# Mutational analysis of an antibody Fv designed against PyrR

The target was the bifunctional protein PyrR: MASQILSKQDIGRLLDEIACKVVEQHQDEGTIYVIGIHTRGYPLAKRLAQRLKTLGKSVKIGALDITFYRDDLTMIDKKPVVKASKISPEIDDKVVLLVDDVIFTGRTVRAALCEIMDYGRPKRIELAVLIDRGGREVPIEATYVGKKVEVGRDYIVDVKLTEVDGTDGVWIFKRS

The starting Fv, numbered sequentially along each chain, was: VH: EVQLVESGGGLVKPGGSLKLSCAASGFRFRKYAMSWVRQTPEKRLEWVAMILNVNGNTYYPDSVKGRFTISRDNAKNTLYLQMSSLRSEDTAMYYCARTDFFWTLDYWGQGTLVTVSA VL: DIQMTQSPASQSASLGESVTITCLASQTIGYELAWYQQKPGKSPQLLIYAADDLEDGVPSRFSGSGSGTKFSFKISSLQAEDFVSYYCQQSRGNRVTFGGGTKLEIK

Folding the sequences together gives this model.
């Protein structure tokens, strides 16, 4: 029932393509803030940042933990406790590139946007994802997409990265 | 130009208290997390406190938790470290540092010396 | 707390040689490692963040590598001003710890 939709080589090629598009869009920008959403967004952000540096861009790398910005009913009546975040407050008037492995409902990205706006007012926030699987529940779209797949809620899109999982690849499973 | 200037160090007896200050200039102080780091006579670096710009949350290692209090006054661009119940092992050069990506410390002051001895 | 084991504690080398300093973390810290240089009588200065990213203005002879638990810092073609002390730093989670330092001495 598992189907591999991206090999290691495919992931590399898609990151190369995304990096080229980012540079094309931001030729006049001095520094791009590349911020990965935990857990798998950060390794992808680092890989993408290295490609941007190779293409002549200055980059700063950060990470987000969105645990306390989730859309969770138990958190509605409580002031969220902001945990230590590893992003720079110098994002005012800068381009911020958020990176995640998969966009599904969009709720993870909404939480990341809320957290970023607590730190500053970027000129522009863009989103890069390896996979867009459809299934939006909020009006949020990635700026750069590696591969679009349309799968139902019965499916899992499983992104594995060497830094976390020991191997690179993307598989689709039907939920058992 | 980023500048961080520590003051308030000196000689103090065990069990005593001391308050350090760090005057910041050349950057938007209120936008940055700030840290205190000390360097012992053996040249070991020890992080001792951090305060976030957002919500004012503070973080400490176990070695100073309950004895040291970091605080900030954004209107005065000043960082503080209140130290109490001082011990001989707290003898060190105390640095004020600006915190950046991954809690790296991208600018450091010159330090202020704290000596704890009888 | 995550402990950082930095080695060697001291090392002698000649001008123009290359040296490598190692930091081992007691548990994975991903890429959350920085390297600092400290000249005598001065405060530390950030050289490398995120394991391998050079801070602006840092000469290209300095480099970092590694992830997880093992990290390396290399100086290629040593110059006279490089014979000073170096420290690694991890920042995983809500705590910061430093390695024990390495003093680099001219032979």

All structures were modeled, and every effect on binding is a prediction drawn from them rather than a measurement.

## 1. VH Ala33Asp + VL Arg92Lys

VH Ala33, in CDR-H1, had no steady target contact, while VL Arg92, in CDR-L3, grazed target Lys86. There was reason to expect that the two mutations strengthened binding over the starting design, and the variant became the current lead. VH Asp33 only brushed target Ser85 and Tyr119, and VL Lys92 stayed marginal, so the contacts did not explain the gain.

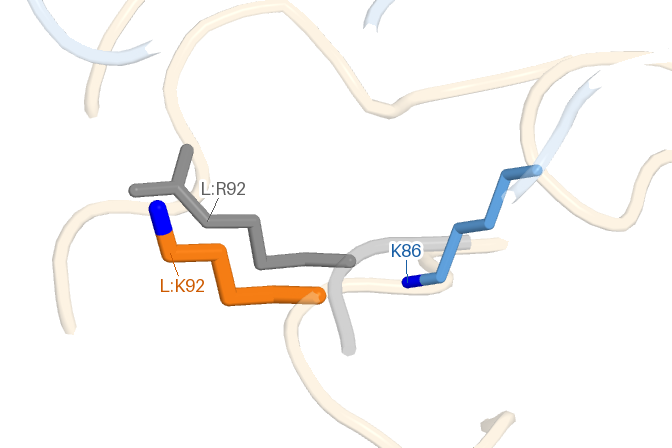
VL Arg92Lys beside target Lys86, with the old side chain in gray, the new one in orange and the target in blue. These views use one predicted model apiece and draw its polar contacts as dashes; only those that persist from model to model count as bonds in the text.

## 2. VH Asn53Leu + VL Asp53Phe

VH Asn53, in CDR-H2, lightly touched target Tyr119, and VL Asp53, in CDR-L2, formed salt bridges with target Lys46 and Lys53. Swapping in both mutations gave a stronger predicted binder, which became the current lead. VH Leu53 packed against target Pro89, and VL Phe53 against target Ala49, Lys53, Val59 and Ile61. Burying nonpolar surface may have outweighed the lost salt bridges, although neither mutation could be credited alone.

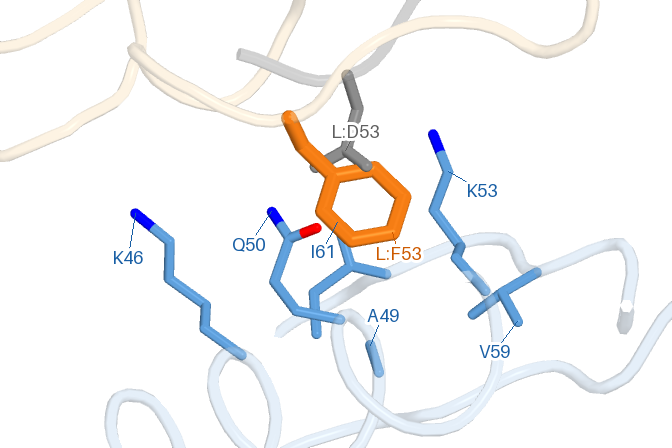
VL Asp53Phe with target Lys46, Ala49, Lys53, Val59 and Ile61.

## 3. VL Phe53Tyr

This mutation added a hydroxyl to the ring lying against target Ala49, Lys53, Val59 and Ile61. The variant was predicted to bind far worse than the current lead and was discarded. VL Tyr53 hydrogen-bonded to the backbone of target Val59 but retained packing only with Ile61. Accommodating a polar group probably drew the ring away from the largely nonpolar patch.

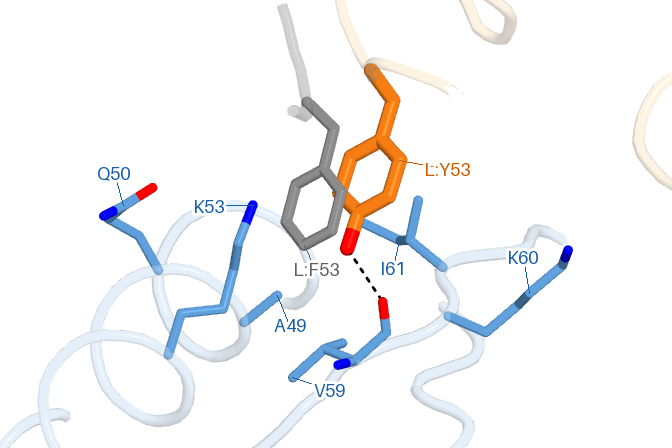
VL Phe53Tyr with target Ala49, Lys53, Val59 and Ile61.

## 4. VH Asp100Gly

VH Asp100, in CDR-H3, made a salt bridge with target Lys60 and a hydrogen bond to target Ser88. There was reason to expect much stronger binding from the mutation, and this variant became the current lead. VH Gly100 merely skimmed target Ser88 and Glu90, but neighboring VH Phe101 now reached target Ile35 and Ile91. Glycine's small size and flexibility may have let the loop settle more closely, while removing an acid near target Glu90.

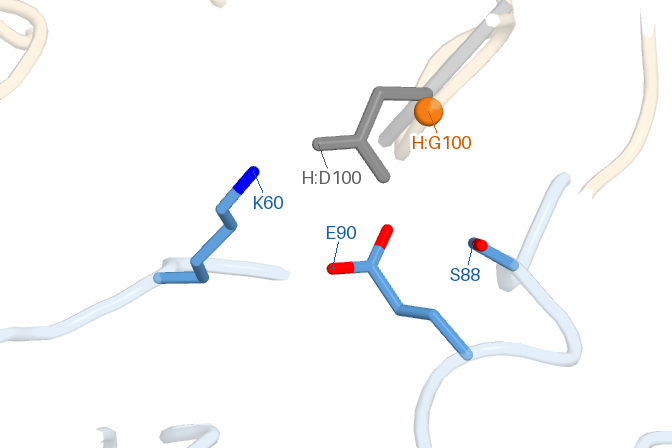
VH Asp100Gly with target Lys60, Ser88 and Glu90.

## 5. VL Phe53Asp + VL Lys92Arg

Both mutations restored starting residues. VL Phe53 now rested on target Ala49, Lys53 and Ile61, and VL Lys92 grazed target Lys86. With both reverted, the Fv became a far weaker predicted binder than the current lead. VL Asp53 regained its salt bridges with target Lys46 and Lys53, while VL Arg92 remained peripheral. Lost aromatic packing was the likelier cause, although it was not isolated.

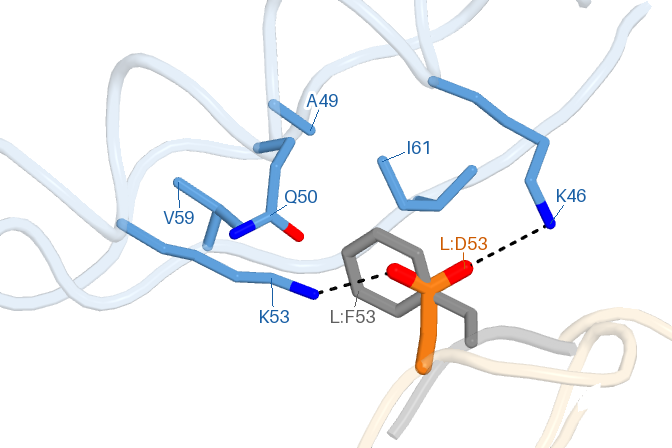
VL Phe53Asp with target Lys46, Ala49, Lys53 and Ile61.

## 6. VH Phe101Tyr + VL Glu55Gln

VH Phe101, in CDR-H3, packed against target Tyr33, Ile35, Gly62, Ile87, Ser88, Glu90 and Ile91. VL Glu55, in CDR-L2, lightly touched target Lys60. The variant was predicted to bind much worse and was dropped. VH Tyr101 shifted toward target Lys60 and Ile61, losing Ile35 and Ile91 among others, and VL Gln55 had no steady contact. The hydroxyl may have kept the ring from seating among the isoleucines, though the lost VL charge could also have mattered.

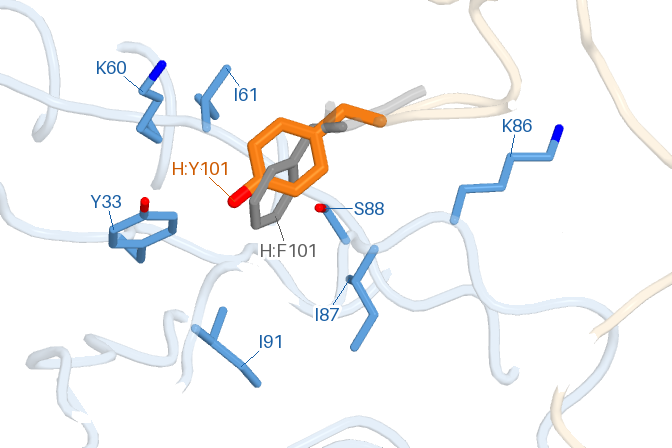
VH Phe101Tyr with target Tyr33, Lys60, Ile61, Ile87, Ser88 and Ile91.

## 7. VH Phe101Ala + VH Phe102Met

VH Phe101 filled the hydrophobic site around target Ile35, Ile87 and Ile91. VH Phe102 lay on target Gly62 and Ala63 and shared a backbone hydrogen bond with target Lys86. There was reason to expect far weaker binding from this pair, so the current lead stood. The Fv shifted on the target. VH Met102 preserved its predecessor's contacts, whereas VH Ala101 made only glancing ones, suggesting that the vacated site was the main cost.

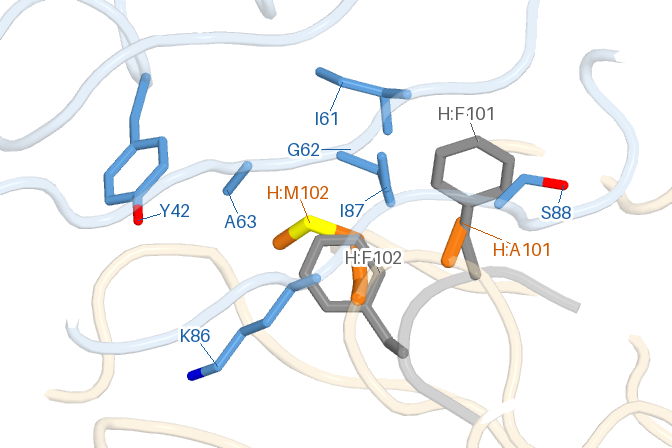
VH Phe101Ala + VH Phe102Met with target Ile61, Gly62, Ala63, Lys86 and Ile87.

## 8. VL Asp56Ile + VL Ser91Glu

VL Asp56, in CDR-L2, hydrogen-bonded to target Ser58, and VL Ser91, in CDR-L3, bonded through its backbone to target Lys86. Introducing both mutations yielded a weaker predicted binder, which was not kept. VL Ile56 packed against target Thr31, Ser58 and Val59, and VL Glu91 kept the backbone bond without gaining a salt bridge. The new packing perhaps failed to compensate for the lost hydrogen bond, but either mutation could have been responsible.

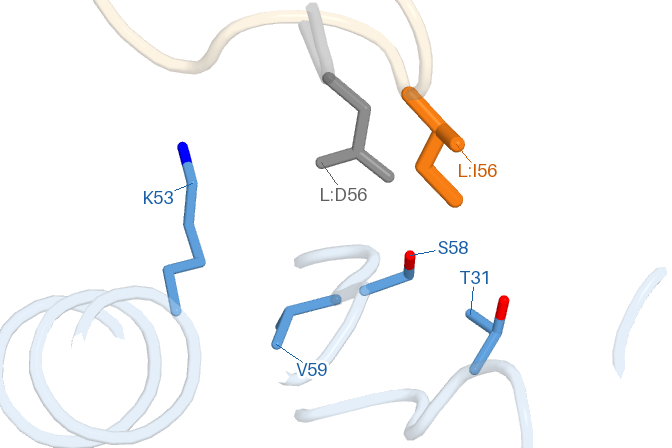
VL Asp56Ile with target Thr31, Ser58 and Val59.

## 9. VH Asp33Glu + VH Phe101Ala

In the current lead, VH Asp33 rested against target Pro89, and VH Phe101 occupied its isoleucine-lined site. The variant was expected to bind far worse and was set aside. VH Glu33 made no steady contact, VH Ala101 only skimmed target Ser85 through Ser88, and the modeled binding orientation shifted. Both variants carrying VH Ala101 thus moved, consistent with the phenyl ring serving as an anchor, although each carried a second mutation.

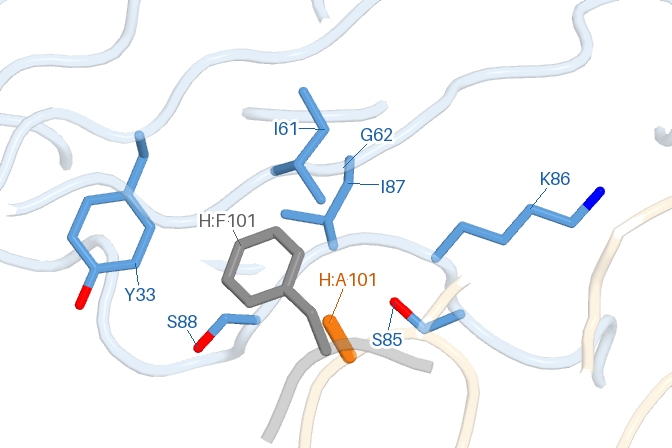
VH Phe101Ala with target Tyr33, Ser85, Lys86, Ile87 and Ser88.

## 10. VL Leu54Trp

VL Leu54, in CDR-L2, hydrogen-bonded to target Lys53 through its backbone. There was reason to expect that the mutation left binding about the same, and the current lead was retained. VL Trp54 kept that bond, and VL Asp56 gained a salt bridge with target Lys53. The indole added no packing against the target, which probably explained why its bulk brought no benefit.

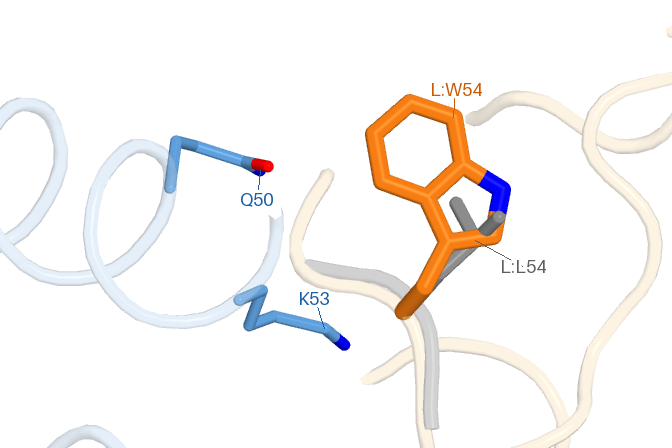
VL Leu54Trp with target Gln50 and Lys53.

## 11. VH Thr99Arg + VH Gly100Gln

Both CDR-H3 residues lightly touched target Ser88, and VH Gly100 also grazed target Glu90. With these mutations the Fv ended up a much weaker predicted binder than the current lead. It changed position, leaving VH Arg99 in slight contact with target Ser85, Ile87 and Pro89, and VH Gln100 with target Lys60. The long side chains may have crowded a stretch of loop that needed to be compact.

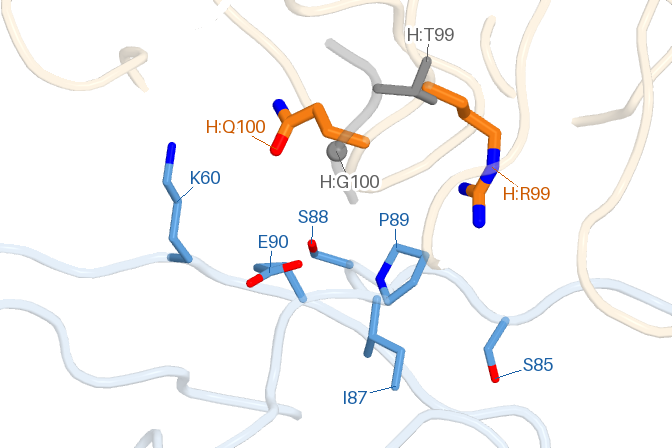
VH Thr99Arg + VH Gly100Gln with target Lys60, Ser85, Ile87, Ser88, Pro89 and Glu90.

## 12. VH Trp103Gln + VL Leu54Gln

VH Trp103, in CDR-H3, packed against target Lys86, while VL Leu54 made its backbone bond to target Lys53. The variant was predicted to bind worse than the current lead and was not carried forward. VH Gln103 packed against target Ala84 instead, and VL Gln54 lost the bond. Glutamine offers less surface than an indole for a lysine's aliphatic stem to rest on, but either loss could have accounted for the decline.

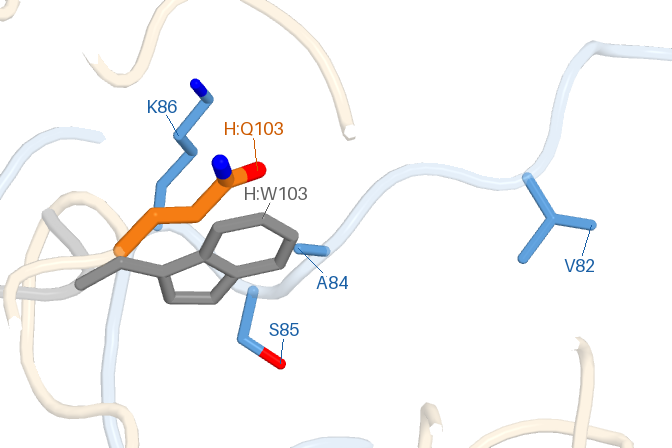
VH Trp103Gln with target Ala84 and Lys86.

## 13. VH Asp106Gln + VL Asp56Leu

VH Asp106, in CDR-H3, formed a salt bridge with target Lys60 while lying near the like-charged target Glu90. VL Asp56 hydrogen-bonded to target Ser58. There was reason to expect weaker binding with both acids replaced, and the current lead stood. VH Gln106 only brushed target Lys60 and Glu90, and VL Leu56 packed against Lys60. Relief of the repulsion apparently did not offset the lost polar bonds.

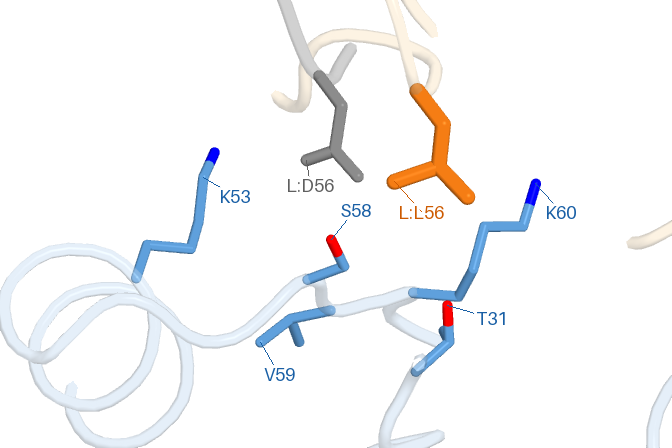
VL Asp56Leu with target Ser58 and Lys60.

## 14. VL Glu55Arg + VL Ser91Arg

VL Glu55 grazed target Lys60, and the VL Ser91 backbone bonded to target Lys86. Swapping in two arginines produced a far weaker predicted binder, which was discarded. VL Arg55 had no steady contact, and VL Arg91 lost the bond, only brushing target Ala84. Positive charges near two target lysines were plausibly repelled, although their separate effects were unresolved.

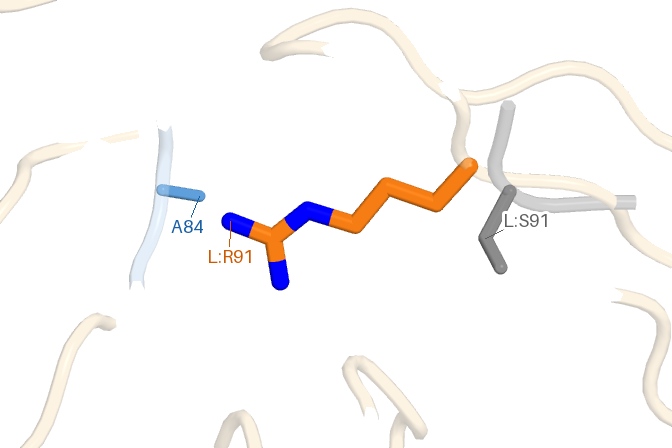
VL Ser91Arg with target Ala84.

## 15. VL Ser91Pro

This mutation altered the residue whose backbone hydrogen-bonded to target Lys86. The variant was predicted to bind far worse, leaving the current lead in place. VL Pro91 made no steady target contact. Proline restricts backbone geometry and may have reshaped CDR-L3 enough to break the bond.

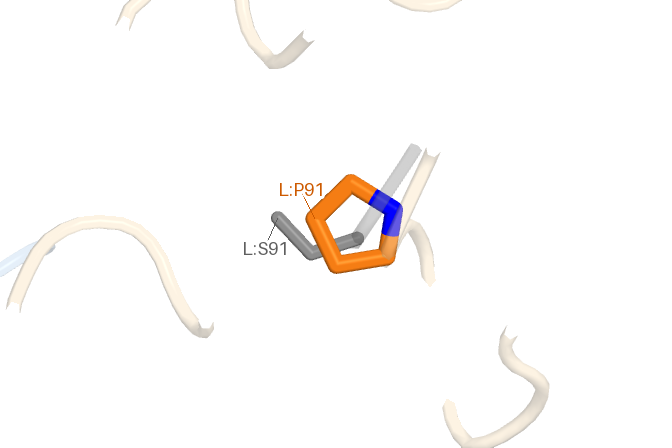
VL Ser91Pro, with no target residue close enough to be drawn.

## 16. VL Tyr49Leu + VL Phe53Glu

The framework residue VL Tyr49 packed against target Ile61 and hydrogen-bonded to its backbone, while VL Phe53 covered target Ala49, Lys53 and Ile61. There was reason to expect much weaker binding from the pair, and it was not adopted. VL Leu49 lost steady contact. VL Glu53 formed salt bridges with target Lys46 and Lys53 and still packed against Ile61. Charge pairing seemed unable to make up for the loss of two aromatic rings.

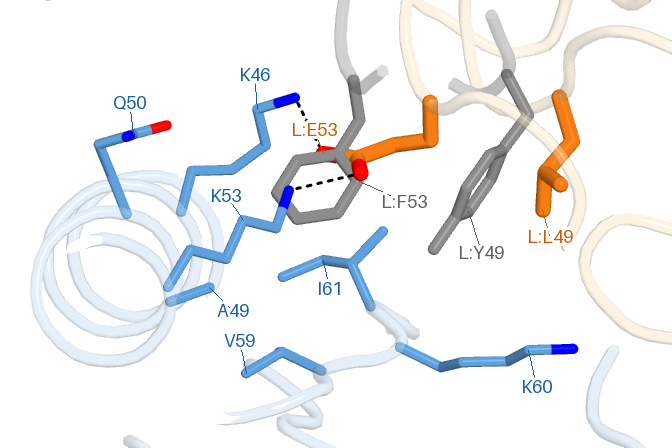
VL Tyr49Leu + VL Phe53Glu with target Lys46, Ala49, Lys53 and Ile61.

## The best design and what the predictions favored

Variant 4 was the best overall, with a confidently modeled interface and far stronger predicted binding than the starting design. It carried VH Ala33Asp + VH Asn53Leu + VH Asp100Gly + VL Asp53Phe + VL Arg92Lys.

Its sequence was: VH: EVQLVESGGGLVKPGGSLKLSCAASGFRFRKYDMSWVRQTPEKRLEWVAMILLVNGNTYYPDSVKGRFTISRDNAKNTLYLQMSSLRSEDTAMYYCARTGFFWTLDYWGQGTLVTVSA VL: DIQMTQSPASQSASLGESVTITCLASQTIGYELAWYQQKPGKSPQLLIYAADFLEDGVPSRFSGSGSGTKFSFKISSLQAEDFVSYYCQQSKGNRVTFGGGTKLEIK

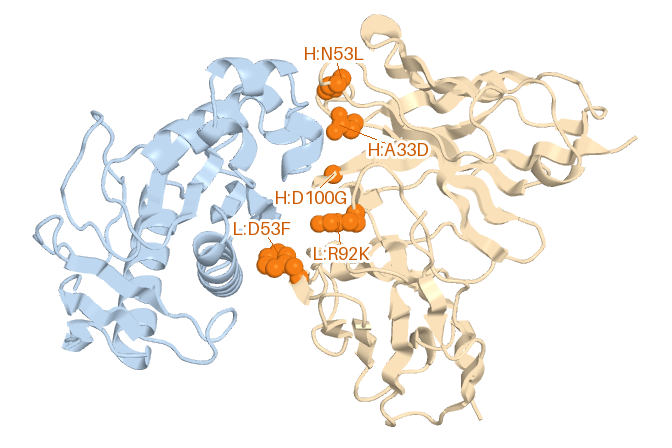
The final complex, with the target in pale blue, the Fv in pale orange and side chains differing from the start as orange spheres.

The predictions favored phenylalanine at two largely nonpolar sites: VH 101 among target Tyr33, Ile35, Ile87 and Ile91, and VL 53 against target Ala49, Lys53 and Ile61. They also favored glycine at VH 100. Only that glycine and the preference for phenylalanine over tyrosine at VL 53 were isolated as side-chain gains at these sites.

Around them, the preferred design placed VH Asp33 and VH Leu53 on target Pro89, VH Trp103 on target Lys86 and VL Tyr49 on target Ile61. Acids at VL 32, VL 52 and VH 106 paired with target Lys86, Lys46 and Lys60, respectively. VL Asp56 bonded to target Ser58, and the VL Ser91 backbone to target Lys86. VH Arg28 and VH Lys31 bonded to the backbone of target Asp92 and Glu90, links lost in every less favorable variant of this design.

The predictions argued against tyrosine or acids at VL 53 and proline at VL 91. On the evidence of paired mutations, they also discouraged tyrosine or alanine at VH 101, long side chains at VH 99 and 100, nonpolar residues at VL 56, and arginines facing the target's lysines.